# Pairing a minibinder with a strand of an AsnC-type protein

A leucine sits in a loop between a helix and a β-strand of the target, an HTH asnC-type domain-containing protein. A helix, a strand and a loop of an 80-residue minibinder all meet at this side chain.

Target sequence: MLDETDRRLLTALQKNAHLTAQELGQQLNLSSSQAGRRRQRLEADGYIRGYHARLDPVRMGLNVQGFVQVHLGTHGPEHSASFARLMATRPEIVSVWTMTGDADYLLRVYCDDLPSLNRLIHDVLLPHQAVSRVHSQIVMDQLKQDGPLPT

Starting binder sequence: GILHKIAVALKIPDRKLYFGVLDSLIAPFQVISIEFDKEKGELRVVMQSEDTREQQVEIVKQALRENGLSEDNILSVKHQ

Here is the predicted structure of the unmutated complex.
Amino acid sequence: MLDETDRRLLTALQKNAHLTAQELGQQLNLSSSQAGRRRQRLEADGYIRGYHARLDPVRMGLNVQGFVQVHLGTHGPEHSASFARLMATRPEIVSVWTMTGDADYLLRVYCDDLPSLNRLIHDVLLPHQAVSRVHSQIVMDQLKQDGPLPT
Amino acid sequence: GILHKIAVALKIPDRKLYFGVLDSLIAPFQVISIEFDKEKGELRVVMQSEDTREQQVEIVKQALRENGLSEDNILSVKHQ
Repeated sequence: MLDETDRRLLTALQKNAHLTAQELGQQLNLSSSQAGRRRQRLEADGYIRGYHARLDPVRMGLNVQGFVQVHLGTHGPEHSASFARLMATRPEIVSVWTMTGDADYLLRVYCDDLPSLNRLIHDVLLPHQAVSRVHSQIVMDQLKQDGPLPT
Repeated sequence: GILHKIAVALKIPDRKLYFGVLDSLIAPFQVISIEFDKEKGELRVVMQSEDTREQQVEIVKQALRENGLSEDNILSVKHQ
């Protein structure tokens, strides 16, 4: 269970993951050891799932961000598992969700360019026997990037 | 310039051809969305450019011809 100090610690770490136990203690009116123990517990309990670098897609040459909806014409556990394995093999597909509503899956993809997106759809998604329809939308401008989770 | 939006539905008789058709459209247009229905063989593209309505249709026809298809493969055209 999170207390208010835990919530403040998580807020601070989401803004700057490089904060030391001493810096966290200063911000939270805790000793370095108290802050360190709280951080370690929140890591062990899974509230903090990890620390990762966030890259700029454009600087990396990934000039197309797309959201791809996939509809399956054939449903069933074996078809879903087969399609999930296929999606897991593709580094262009950075997120996959199962969806309520019309589409079965929503994919977030990053590709070098539009021809690369078209190759992913044509050579990977559409050939899968379960897939009936693929609808892609190209992001024109991302007005807000992934922000911190509210605590 | 003023951007005009066009939505086309194209009949693609061989799935292998839609990549070429799309590739012929990405230079003259800014592509907004792409949908392919595998069972119906239907490609739906929403895109925009500064061309006139008439010029946009001719560009679509040319893209089809470059890929061995014709205007008979156009199911619908909608301008906005």

That leucine is target L126. The binder's second strand pairs with the target strand from S132 to I138, while its first helix lies against the target helix carrying N118 and H122. All structures and binding effects here are computed rather than measured, and may be mistaken. Each variant is compared with the incumbent, the best design so far.

## The paired strand and the neighbouring helix

What happens when F36G removes a side chain from the binder's pairing strand? The substitution is predicted to be strongly deleterious. Glycine keeps the backbone hydrogen bond to target V134 but loses the ring's contact with L126, and binder F19 leaves target H122. Lost packing, together with glycine's flexibility, may leave this part of the starting interface poorly supported.

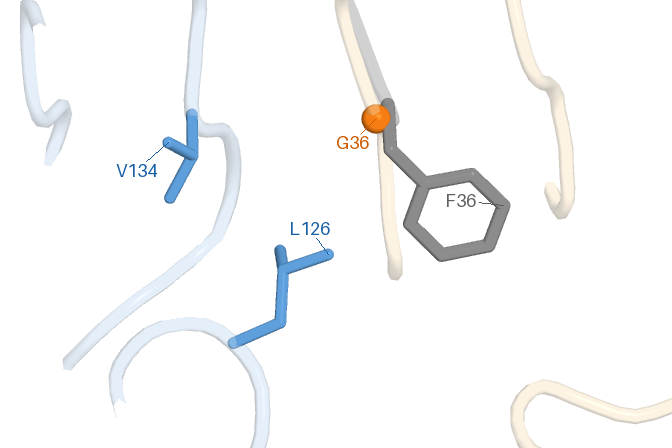
F36G beside target L126 and V134, with the old side chain gray, the new one orange and target residues blue. Dashes in these pictures mark polar contacts in a single prediction; a bond that most other predictions lack is treated as absent in the text.

How does F36A fare at the same position? It is predicted to be neutral, so F36 stays. Alanine still reaches target L126 and bonds to V134 through its backbone, suggesting that a methyl group supplies enough support here.

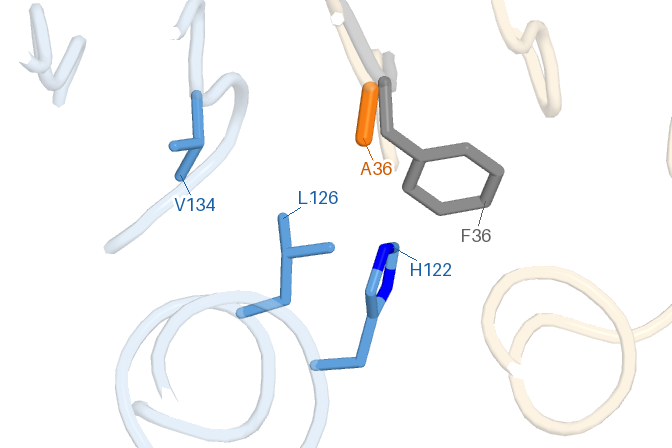
F36A with target H122, L126 and V134.

What does L22S do in the binder's first helix? It is predicted to be strongly deleterious. Leucine rests against target N118, whereas the serine variant cannot be placed reliably on the target. A small polar group probably fills the space between the helices poorly.

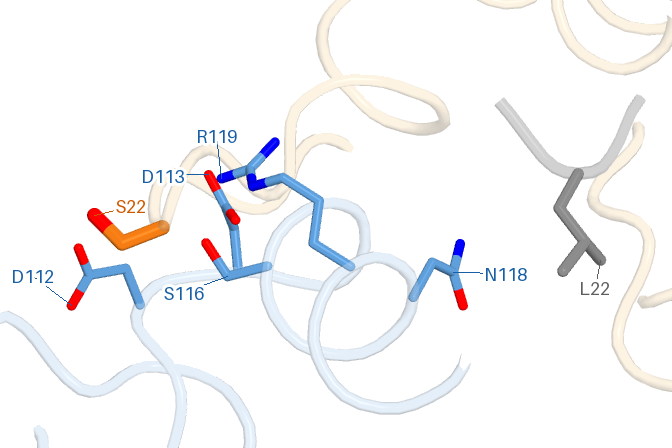
L22S laid onto the earlier design's pose, near target S116, N118 and R119.

And D23P, one step along that helix? This too is predicted to be strongly deleterious. Binder D23 has no lasting contact with the target, yet the variant has no dependable bound arrangement. Proline lacks the backbone NH that helices use for hydrogen bonding, so it may distort the binder itself.

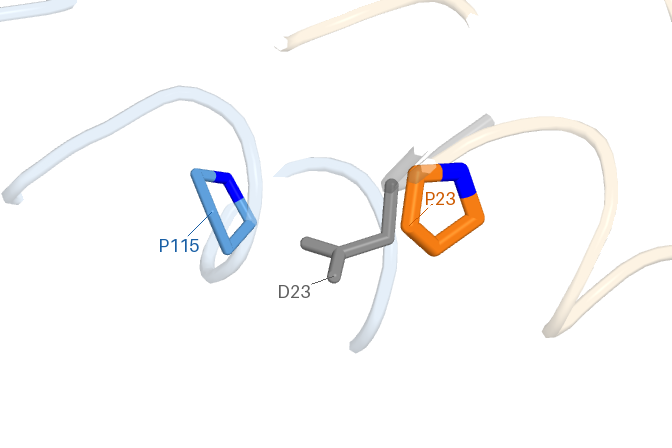
D23P near target P115.

## The binder's loop and sheet

What follows from K38V, in the loop after the pairing strand? The change is predicted to be deleterious. Lysine donates hydrogen bonds to the backbone of target L126, H128 and V131. Valine keeps the main-chain bond to S132, but its side chain cannot donate any, which likely explains the cost.

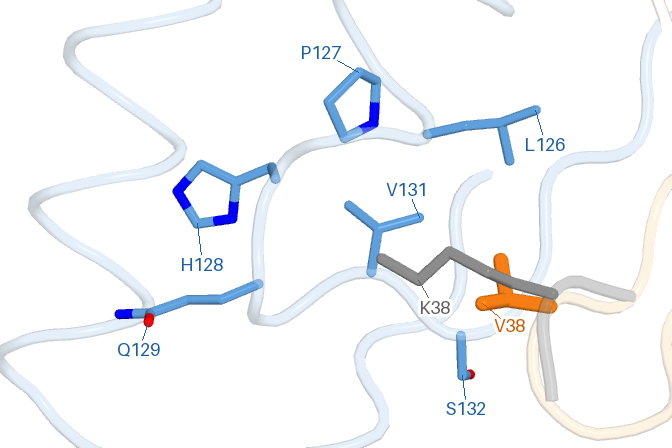
K38V beside target L126, H128, V131 and S132.

Does V46T, in the binder's third strand, make a difference? It is predicted to be neutral and is not kept. Neither residue steadily touches the target, and threonine has much the same branched shape as valine.

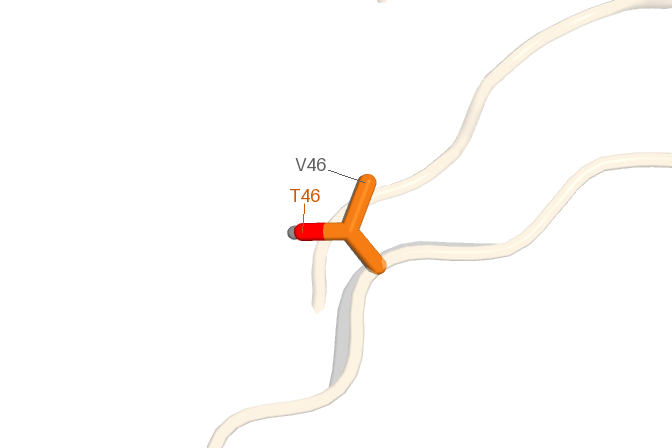
V46T, with no target residue close enough to be drawn.

What about E35V, back on the pairing strand? This variant is predicted to be deleterious. Valine still lies against target R133 and H135, but glutamate's salt bridge to R133 is gone. The negative charge appears to contribute something that packing alone cannot.

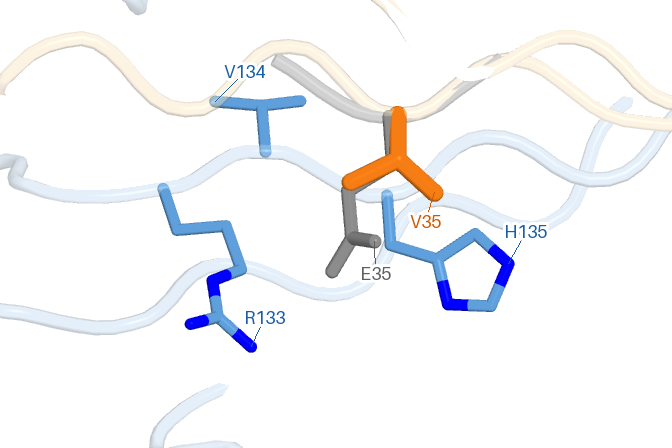
E35V with target R133, V134 and H135.

## The helix face and the loop

How does the binder helix respond to L22R? The substitution is predicted to be strongly deleterious. Leucine's fit against target N118 gives way to a complex too uncertain to interpret. Since small serine and long, charged arginine both fare badly, the position probably needs a hydrophobic side chain of moderate size.

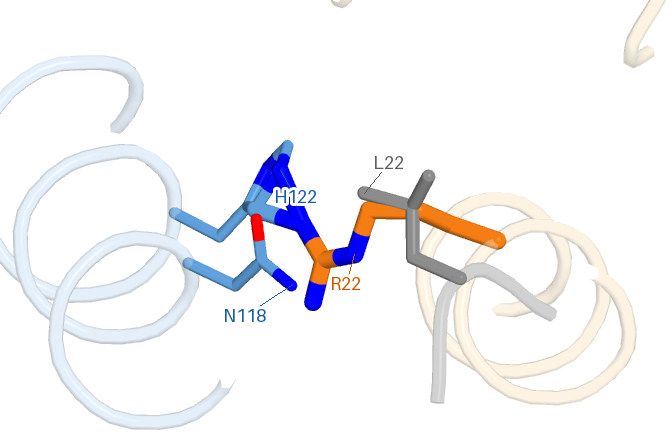
L22R near target N118 and H122.

What does K38I bring to the binder loop? It is predicted to be deleterious. Isoleucine touches target L126, V131 and S132, reaching more of the surface than valine does, but it also forfeits lysine's side-chain hydrogen bonds. The target's backbone carbonyls here seem to favor a donor over added hydrocarbon.

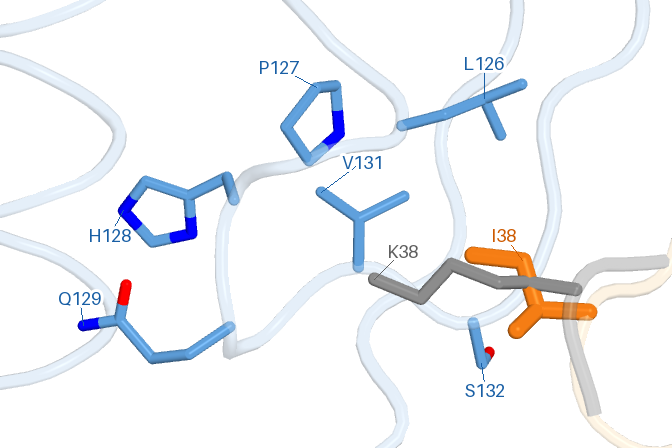
K38I beside target L126, H128, V131 and S132.

And K16L, early in the binder helix? This change is predicted to be neutral, leaving the starting design as the incumbent. Either side chain only grazes target H122, consistent with a tolerant position at the rim.

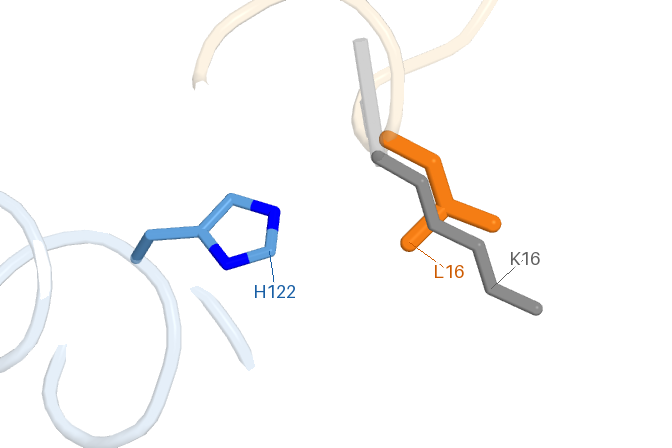
K16L near target H122.

## Between strand and helix

What comes of I32L, which moves a side-chain branch on the pairing strand? It is predicted to be beneficial, and the variant becomes the incumbent. Leucine retains the backbone bond to target I138 and newly reaches M140. Binder Y18 also gains contact with target I121, and binder F19 a backbone hydrogen bond to N118, so the benefit may involve a small resettling of the interface.

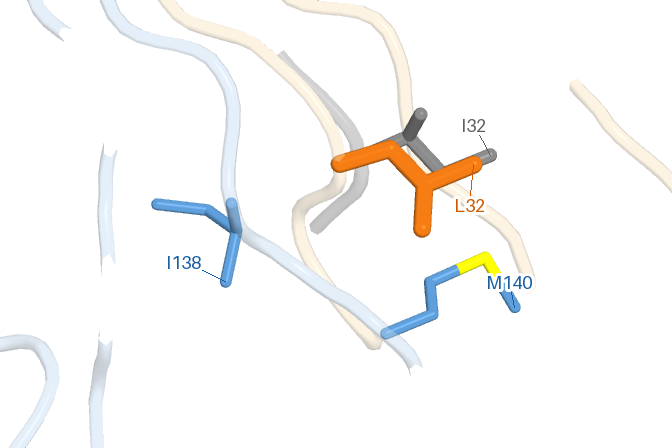
I32L with target I138 and M140.

With L32 in place, how does F36G fare? It is again predicted to be strongly deleterious. The incumbent's phenylalanine leans on target L126, and without it no trustworthy placement emerges. L32 evidently does not make up for the missing side chain.

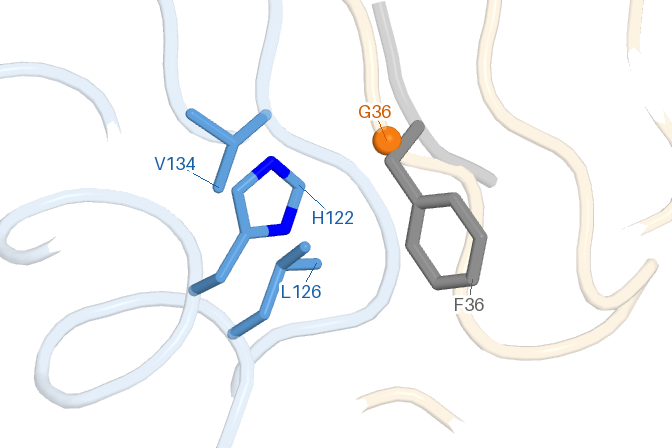
F36G with target H122, L126 and V134.

What if Y18F removes a hydroxyl from the binder helix? The result is predicted to be deleterious. The ring remains against target I121 and H122 but no longer reaches L126. Either that reach or the polar group itself could be what matters.

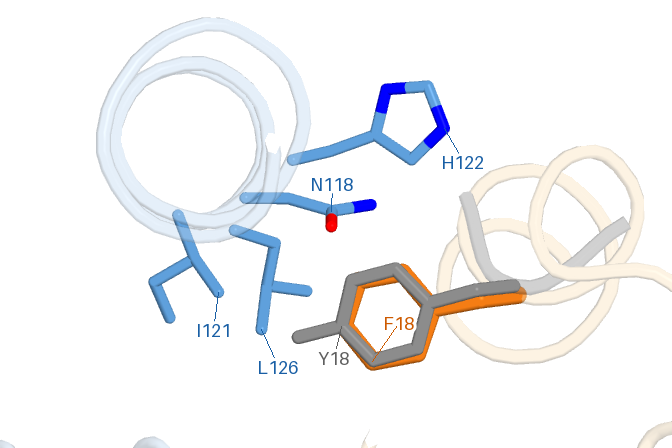
Y18F among target N118, I121, H122 and L126.

How does the larger ring of Y18W compare? It is predicted to be neutral, and tyrosine stays. Tryptophan keeps target L126 while giving up I121 and H122, the reverse of phenylalanine. This points to L126 as the more useful contact, although tryptophan also offers a polar NH and other contacts shift with it.

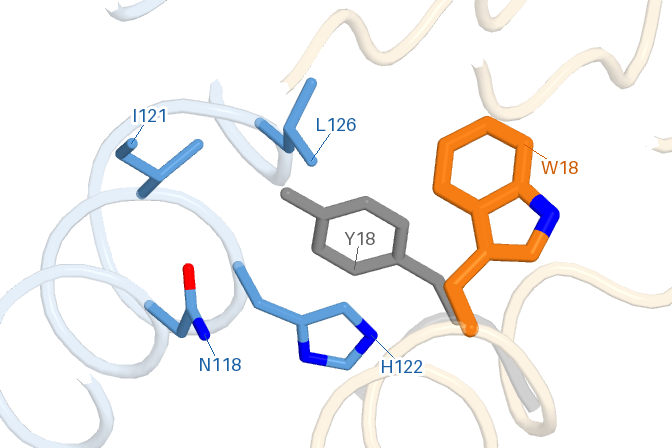
Y18W among target N118, I121, H122 and L126.

What happens when I34F puts a ring in the middle of the pairing strand? The substitution is predicted to be strongly beneficial, and it joins L32 in the incumbent. Isoleucine's only steady contact is a backbone bond to target S136. Phenylalanine keeps that bond and settles against L117, I121 and S136, apparently filling a hydrophobic space that the shorter residue leaves open. Binder Y18 meanwhile trades its I121 contact for a hydrogen bond to target N118.

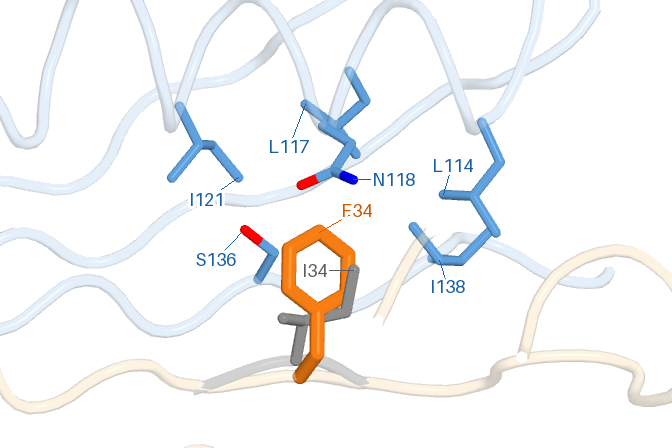
I34F among target L114, L117, I121, S136 and I138.

## Around the target's loop

With F34 nearby, what does F36L do? It is predicted to be neutral and is not carried forward. Leucine preserves both the contact with target L126 and the backbone bond to V134, another sign that position 36 need not be aromatic.

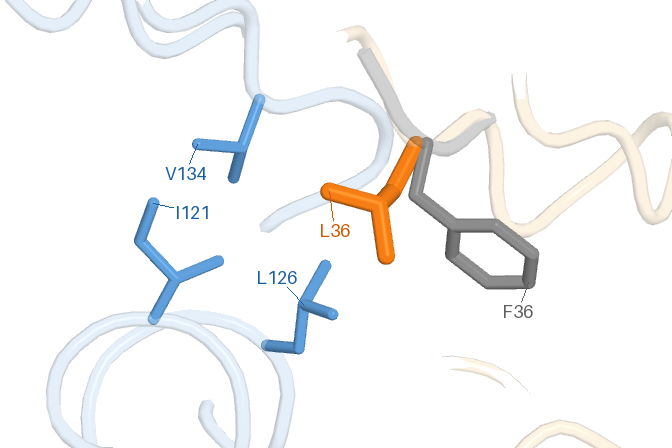
F36L with target I121, L126 and V134.

And F36W? This variant is predicted to be deleterious. Tryptophan meets target L126 and V134 as phenylalanine does, so the contacts do not explain the result. Crowding by the larger ring is one possibility.

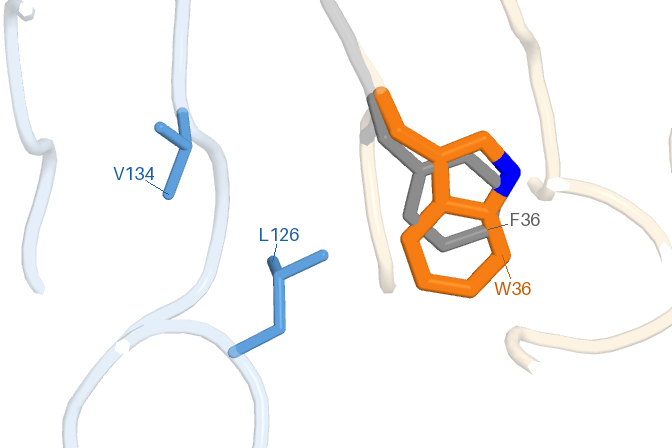
F36W with target L126 and V134.

How does the binder loop take K38Q? The substitution is predicted to be neutral, so lysine remains. Glutamine loses the hydrogen bond to target H128 but still donates to the backbone of L126 and V131. Set beside valine and isoleucine, it suggests that hydrogen bonding matters more here than positive charge.

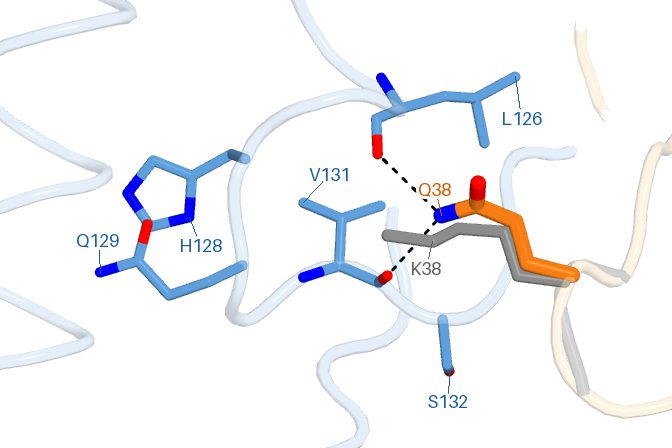
K38Q beside target L126, H128, V131 and S132.

What does F36G do in an incumbent carrying I32L+I34F? Here it is predicted to be beneficial, and it is kept. Glycine again gives up target L126 and holds the backbone bond to V134, while binder L22 and F34 gain contact with target H122 and binder F19 loses it. Only F34 distinguishes this variant from the previous glycine variant. Plausibly its ring now provides the support that position 36 once gave, and sits more comfortably with extra room.

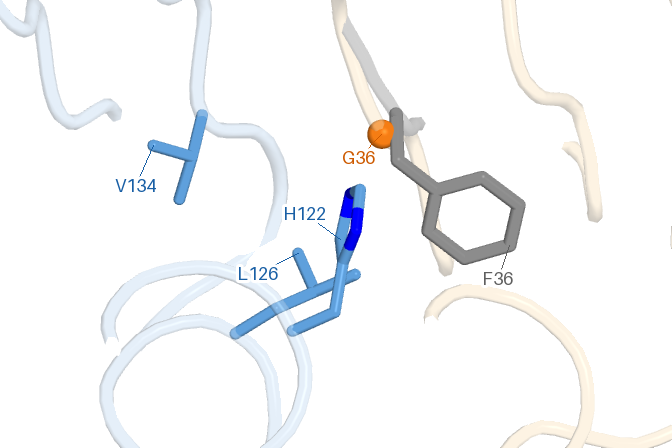
F36G with target H122, L126 and V134.

## The whole interface

The best design overall carries I32L+I34F+F36G. Together these are predicted to be strongly beneficial relative to the start, and the interface is modelled with confidence.

Final binder sequence: GILHKIAVALKIPDRKLYFGVLDSLIAPFQVLSFEGDKEKGELRVVMQSEDTREQQVEIVKQALRENGLSEDNILSVKHQ

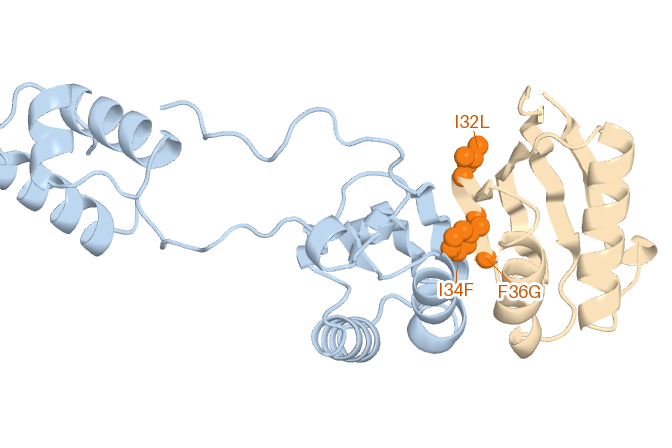
The final complex, with the target pale blue, the binder pale orange and the side chains that differ from the start as orange spheres.

The predictions favor a binder whose backbone at positions 32, 34, 36 and 38 pairs with target I138, S136, V134 and S132. On that frame, the largest gain comes from phenylalanine at 34, reaching target L117 and I121. Leucine is preferred to isoleucine at 32, although its M140 contact does not persist in the final model. The favored polar groups are glutamate at 35, opposite target R133, and a donor such as lysine or glutamine at 38, facing the target loop's backbone. In the binder helix, they favor leucine at 22 and a tyrosine or tryptophan at 18 that reaches target L126.

The same predictions argue against polar or charged residues at binder position 22, proline at 23, branched hydrocarbon side chains at 35 and 38, and tryptophan at 36. Position 36 is best chosen together with 34: it needs at least a methyl group beside I34, while glycine is favored once F34 is present.